# Shaping a minibinder against a phage tail assembly chaperone

Our target was a tail assembly chaperone from an unclassified Caudoviricetes phage, possibly just one domain of the protein.

Target sequence: MTENVALPANELTVTVTEDDIREGKKNSPLSCPIALAIRHSGPNVEHACVGREDVSVEWAPPTRASVRPRGEYRMPKEASEFIHRVDNGLAVEPFEFTMTLQPEVDEPVERIVDSILKIEAAKATKATGKGA

Starting 80-residue minibinder: NSFPPGSPYVRATAGGEVVELELPKDISEELDRFSEPQLRRAAKRLLERLVLRYGLDPDIARLVIRTPKRVLVAPLRRPQ

The two are predicted to dock like this:
């Protein structure tokens, strides 16, 4: 059997329930109703960070040796307006939406982010006495 | 709220935790060549990872990046 894993998923269907609305926090990228719904709707989602118009999602790797899947999604306007209403204390209802994986990786952005994070990691290693 | 040795400059304020990065000149100059959407994506990804690494509060944490041309301040979600 050859592998045909489709992570990060090309499409995610997110079902926002009454429980997600009740338990979710306003203005919380990691714990808002949509963030909770993504964790509950997606198998093996470890982390969902919900912005105003986009979502970063990371999954548990499918095997111990696999790279951790990660994707960025753009939310439809319906979901963005839901977030706006939640953050302003307005009434919202359960709903369902689909978001699609952004097809482009902005390579210059990813490279510079990686470079900066490596600089930070080197600082932490130096501070522990393991060397630079 | 203790931070690991060698962490970026992090300063507690009344409005939350501010992560200020000391970037090499070549990196800061490269950031000045990015478009506004690219800068926002970069800041968002950086803050997300730094929040997770250092256990910051993602609802109030801010990232400050200084370049020769500007100061970029970026929360993960814009506060109301």
């Amino acid at each position: 059997m050859t592998e045909n894993v489709a992570l990060p998923a090309n499409e995610l269907t997110v079902t926002v329930t009454e429980d997600d609305i009740r338990e979710g926090k306003k203005n919380s990228p990691l714990s808002c109703p949509i963030a909770l719904a993504i964790r509950h709707s997606g198998p093996n989602v470890e982390h969902a960070c919900v912005g105003r118009e986009d979502v970063s999602v990371e999954w548990a790797p499918p095997t111990r040796a696999s790279v951790r899947p990660r994707g960025e999604y753009r939310m439809p306007k319906e979901a963005s307006e839901f977030i706006h209403r939640v953050d302003n204390g307005l009434a919202v209802e359960p709903f369902e939406f689909t978001m699609t994986l952004q097809p482009e990786v902005d390579e210059p952005v990813e490279r510079i982010v990686d470079s900066i994070l490596k600089i930070e990691a080197a600082k932490a290693t130096k501070a522990t006495g393991k060397g630079a | 709220n203790s931070f690991p040795p060698g962490s970026p400059y992090v300063r507690a304020t009344a409005g939350g935790e501010v992560v200020e990065l000391e970037l090499p000149k070549d990196i800061s100059e490269e950031l000045d060549r990015f478009s506004e959407p690219q800068l926002r994506r970069a800041a968002k990804r950086l803050l997300e990872r730094l929040v997770l690494r250092y256990g910051l509060d993602p609802d109030i944490a801010r990232l400050v990046i200084r370049t020769p041309k500007r100061v970029l301040v970026a929360p993960l979600r814009r506060p109301q």

The site had two main parts: a target helix displaying V109, I112, V113, I116, L117, I119 and E120, and a neighboring surface of loops and strands around P29, H47, C49 and R52. All structures and binding outcomes here were computational estimates, and none was measured. Each design was built from the current lead, the best design up to that point, and compared with it.

## Around the edges of the site

We began with L50->R, which left predicted binding about the same. The binder's leucine had rested against target E120, and arginine formed a salt bridge there instead. That pairing brought no clear advantage, so the starting design remained the lead.

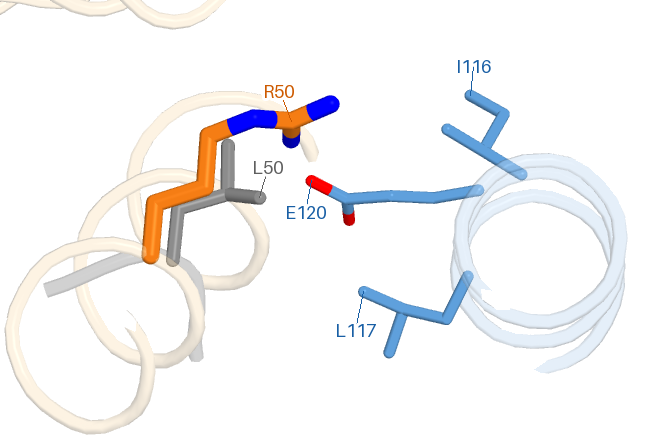
L50->R beside target I116, L117 and E120, with the old side chain gray, the new one orange and target residues blue. Dashes in these pictures mark polar contacts in a single prediction; the description keeps to bonds found in a majority of the models.

D59->P was computed to be neutral. This loop aspartate had made a salt bridge to target K25 and a hydrogen bond to S28, whereas proline only grazed N27. Binder D57 picked up the bridge to K25, perhaps compensating.

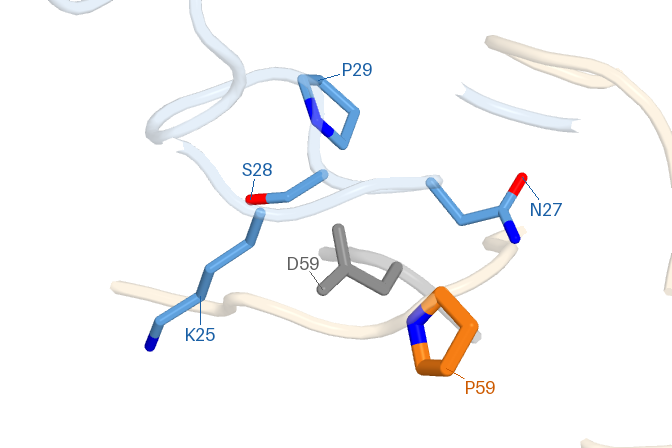
D59->P with target K25, N27, S28 and P29.

At the binder's C-terminus, Q80->N made no real difference to predicted binding. Glutamine had only brushed target N27 and H84, and the shorter asparagine found no lasting partner.

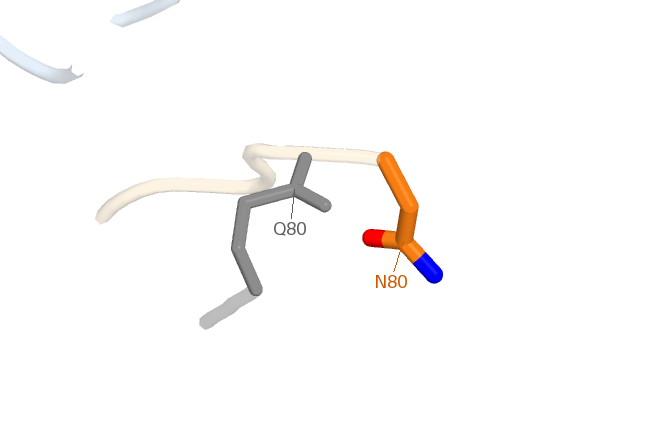
Q80->N, with the old binder overlaid on the new pose and no target residue near enough to draw.

P58->V was also computed to be neutral. Proline had packed against target L30, while valine merely skimmed N27 and P29. Binder V51 took over the L30 contact, which may have offset the loss.

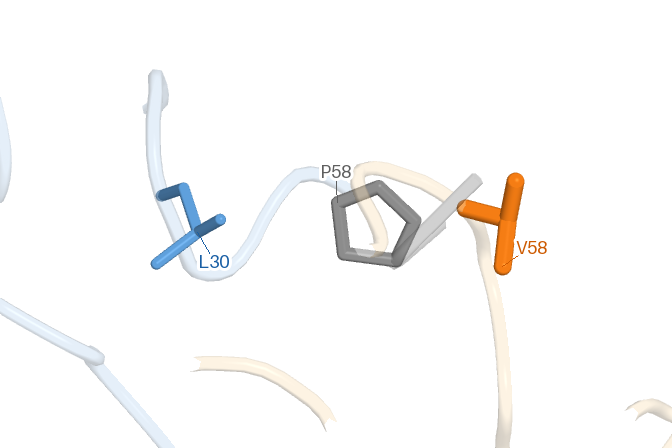
P58->V next to target L30.

Together, E30->K and L76->A were predicted to impair binding. Lysine kept little of the glutamate's contact with target I112, and alanine gave up the leucine's packing on target P29 and C49. Uncovering that nonpolar patch was a plausible cost, but neither mutation was tried alone.

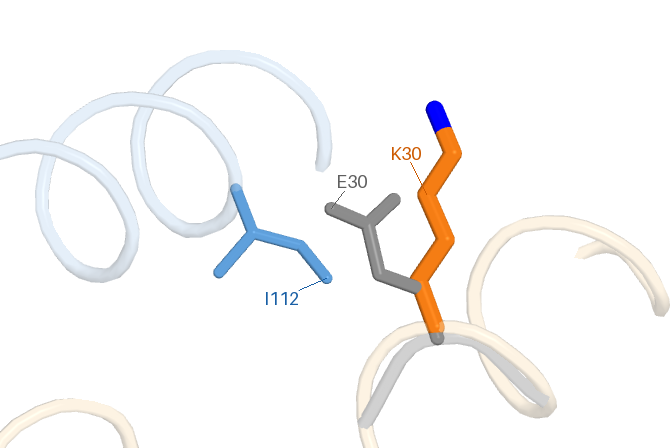
E30->K beside target I112, with the old binder overlaid on the new pose.

With P24->L, predicted binding held steady. Both nonpolar side chains lay against target I119, and the larger one added no new partner. We still had the starting design as our lead.

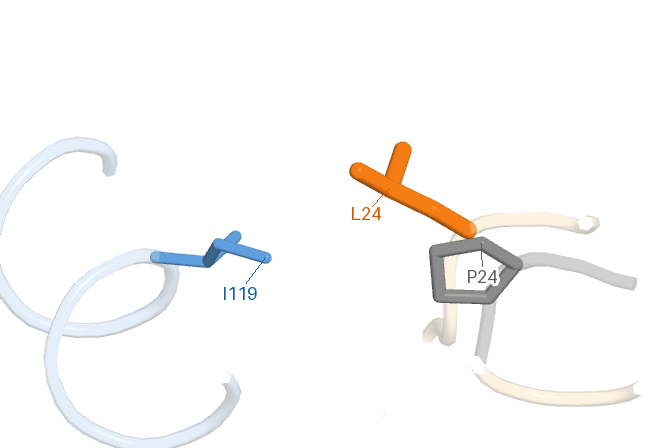
P24->L against target I119.

## Along the binder's second helix

L46->E was computed to be strongly unfavorable. Leucine had nestled among target V113, I116 and L117. The mutant could not be placed reliably, so its contacts were unknown, but burying a charge among those hydrocarbon side chains would likely be costly.

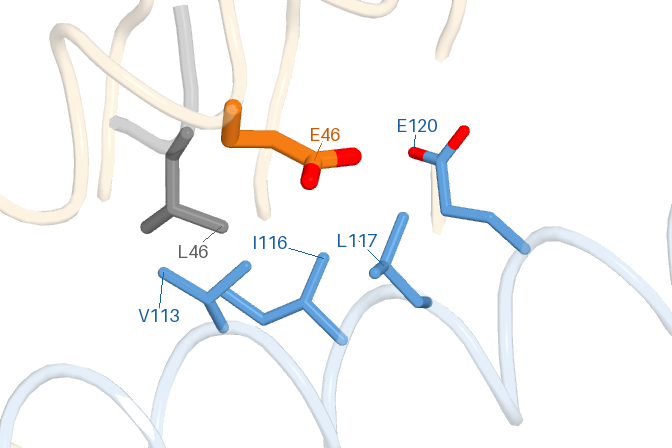
L46->E with target V113, I116, L117 and E120.

Combining R41->S with K44->Q left predicted binding essentially unchanged. The binder lost its salt bridges from these positions to target D106 and D54, plus a hydrogen bond to S56. Its tail also rearranged: R77 lost polar contacts while R78 packed on target C32, G51 and I83, possibly masking a cost.

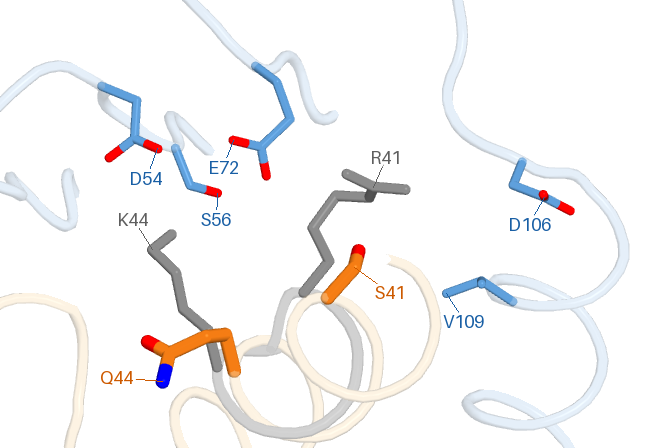
R41->S and K44->Q with target D54, S56, E72, D106 and V109.

E48->D was predicted to impair binding. Glutamate had hydrogen-bonded to target H47 and packed against H47 and C49. Aspartate keeps the charge but is one carbon shorter, so reach may have mattered, although the mutant's pose was too uncertain to tell.

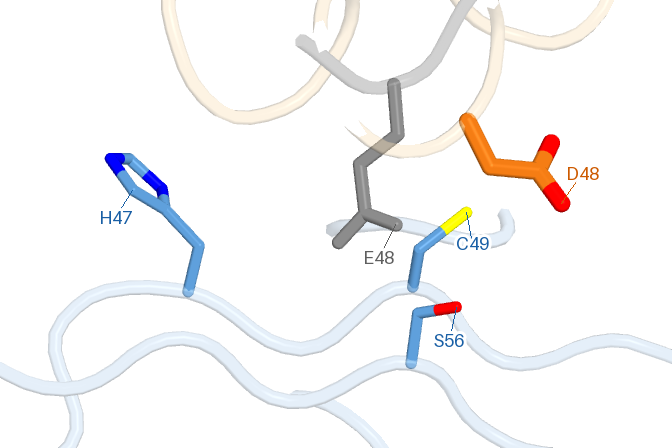
E48->D near target H47, C49 and S56.

R49->Y was predicted to improve binding, and this design became the current lead. Both side chains packed on target L117, but an aromatic ring probably suited that leucine better than a flexible, charged chain. Farther away, binder Q80 settled against target R52.

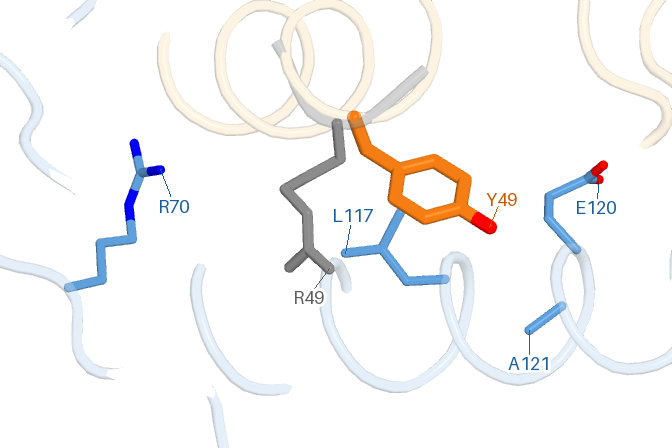
R49->Y with target R70, L117, E120 and A121.

Y54->G was computed to be unfavorable. In the current lead, this tyrosine only grazed target A124, so its own contacts explained little. Glycine may have loosened the helix, and binder D59 and Q80 did lose their packing on target S28 and R52, respectively.

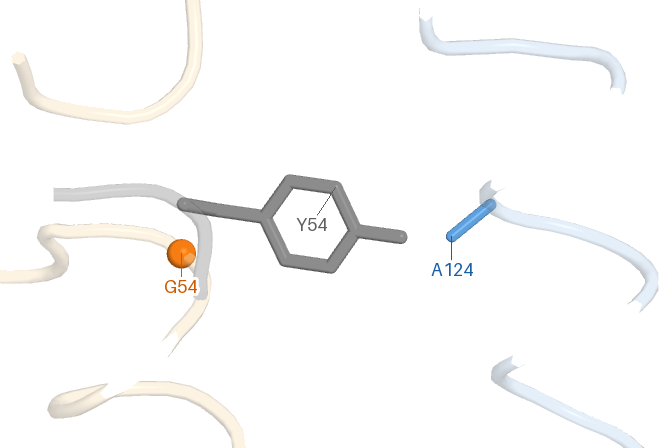
Y54->G near target A124.

The pair Q38->M and R41->Q was predicted to impair binding. A hydrogen bond and a salt bridge to target D106 gave way to packing, with methionine on P108 and V109 and glutamine on V109. Since R41 had been replaced earlier without net harm, losing both polar links to D106 might have been the problem.

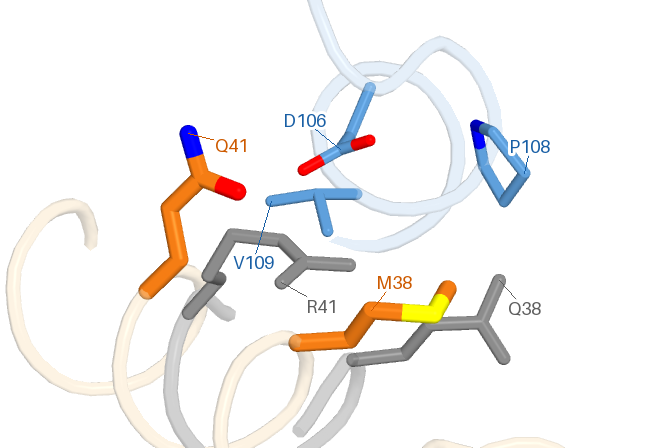
Q38->M and R41->Q beside target D106, P108 and V109.

L52->K was computed to be favorable and joined Y49 in the current lead. Leucine had packed on target H47, while lysine held no stable contact in this model. Binder E48 traded a hydrogen bond to target S56 for one to H47, but the contacts gave no clear reason for the gain.

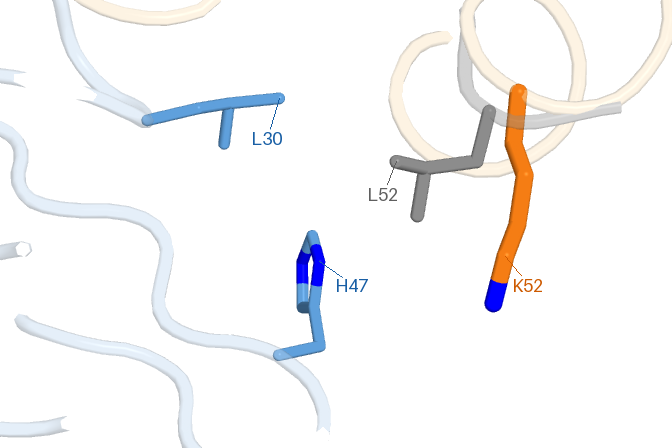
L52->K near target L30 and H47.

For L46->K, the prediction was impaired binding. Lysine still packed on target I116 and L117 and reached the backbone of I116 and I119, but it lost V113. The pose shifted, pulling binder L23 off I116 and binder I27 off I112 and I116. As with glutamate, a charge seemed poorly suited to this hydrophobic spot.

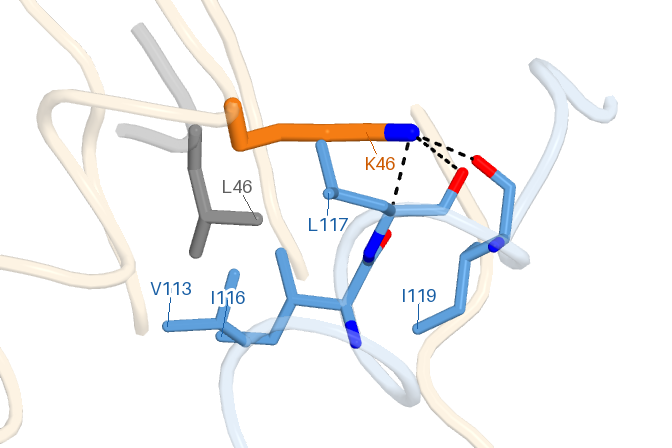
L46->K among target V113, I116, L117 and I119.

## Across the helical face and its flanking loops

Y9->E with E30->L was computed to be neutral and was not kept. Binder position 9 had no persistent target contact either way, and leucine at 30 packed on target I112 as glutamate had. Extra hydrophobicity there offered no evident benefit in this pairing.

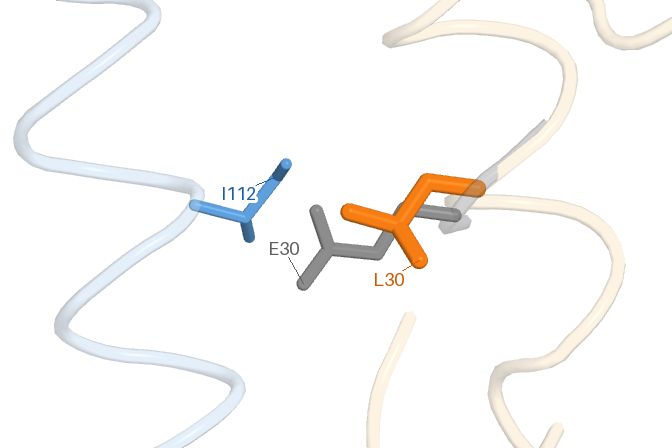
E30->L against target I112.

A42->V with P75->Y was predicted to improve binding, and both mutations entered the current lead. Alanine had hardly reached target V109 and V113, whereas valine packed against both and against I112. Binder L21 also met target I119, and binder E20 formed a backbone hydrogen bond to K123. Position 75 had no stable target contact before or after, making valine's fuller fit the likelier explanation, though it was never tested alone.

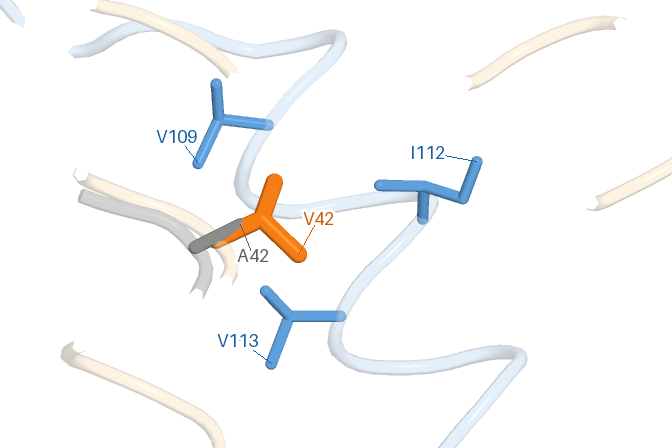
A42->V with target V109, I112 and V113.

R77->S was predicted to impair binding severely. Arginine had lain against target P29, C32, G51, R52 and I83, hydrogen-bonding to the V50 backbone and forming a salt bridge with D87. Serine retained only P29, and binder R78 and Q80 lost contacts with R52. Arginine's length and charged tip apparently anchored the tail.

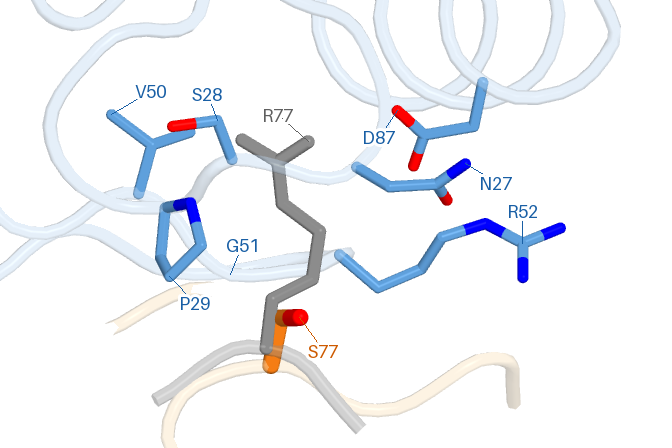
R77->S with target P29, V50, G51, R52 and D87.

P58->I was computed to be very unfavorable. Isoleucine kept the contact with target L30 and added P29, yet binder D59, E20 and R77 lost interactions with target S28, K123 and R52, respectively. Valine had been tolerated on an earlier lead, so proline itself was not always needed. The bulkier isoleucine may have nudged the loop out of place.

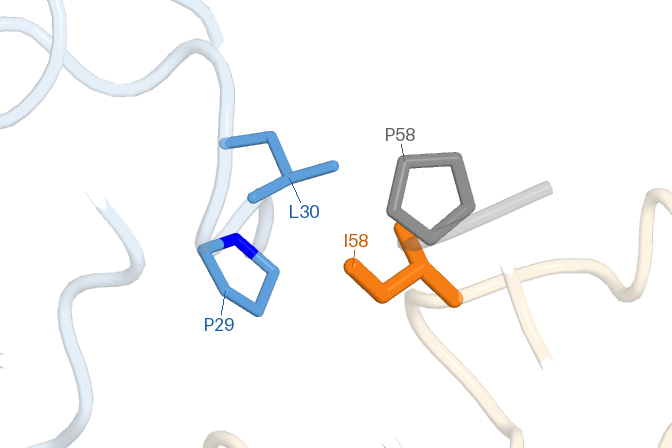
P58->I beside target P29 and L30.

Making L21->A and Y49->V together was predicted to impair binding sharply. Alanine kept target E120 but lost I119. Valine kept target L117 but lacked the tyrosine's packing and hydrogen bond with E120. Both mutations reduced coverage of the target helix, and their effects could not be separated.

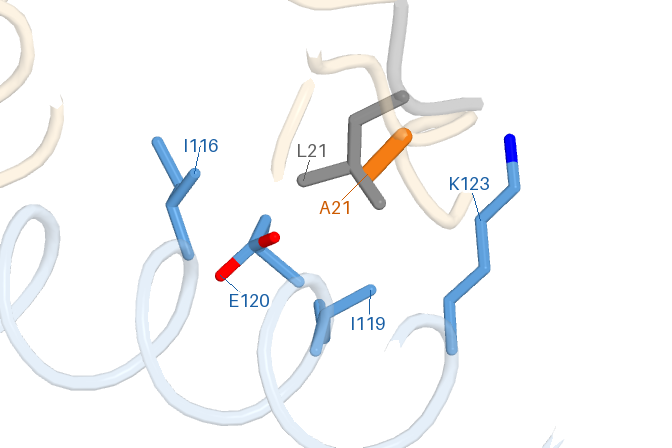
L21->A near target I116, I119, E120 and K123.

## What this target wants from a binder

The best design carried A42->V, R49->Y, L52->K and P75->Y. It had a confidently modelled interface and was predicted to bind far better than the start.

Final sequence: NSFPPGSPYVRATAGGEVVELELPKDISEELDRFSEPQLRRVAKRLLEYLVKRYGLDPDIARLVIRTPKRVLVAYLRRPQ

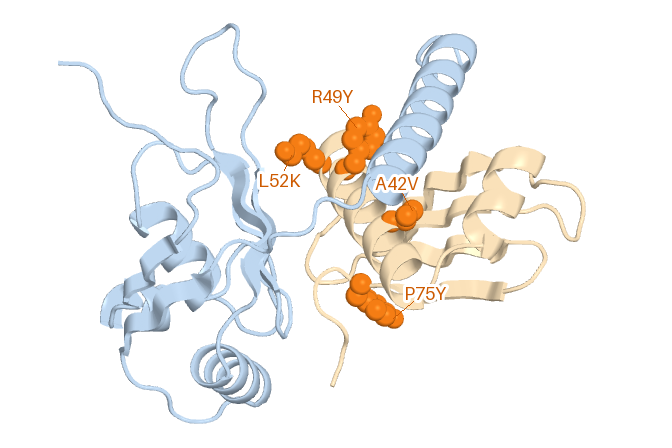
The final complex, with the target pale blue, the binder pale orange and side chains differing from the start as orange spheres.

The predictions favored a well-filled hydrophobic face against the target helix from V109 to I119. Binder L46 was central, with V42 beside it and L21, L23, I27, L31 and F34 extending the cover. Position 49 did best with tyrosine, whose ring met target L117 and whose hydroxyl could reach E120.

On the neighboring surface, they favored a long, positive side chain at binder position 77, reaching target D87 and the V50 backbone, and glutamate at 48, facing H47. Lysine was preferred to leucine at 52, and in the final model it paired with target E58. Evidence from paired mutations also supported keeping L76 over target P29 and C49, and a polar partner for target D106.

The changes to avoid, by these predictions, were either charge at binder position 46, shorter side chains at 48 or 77, glycine at 54, isoleucine at 58, and trimming 21 and 49 together.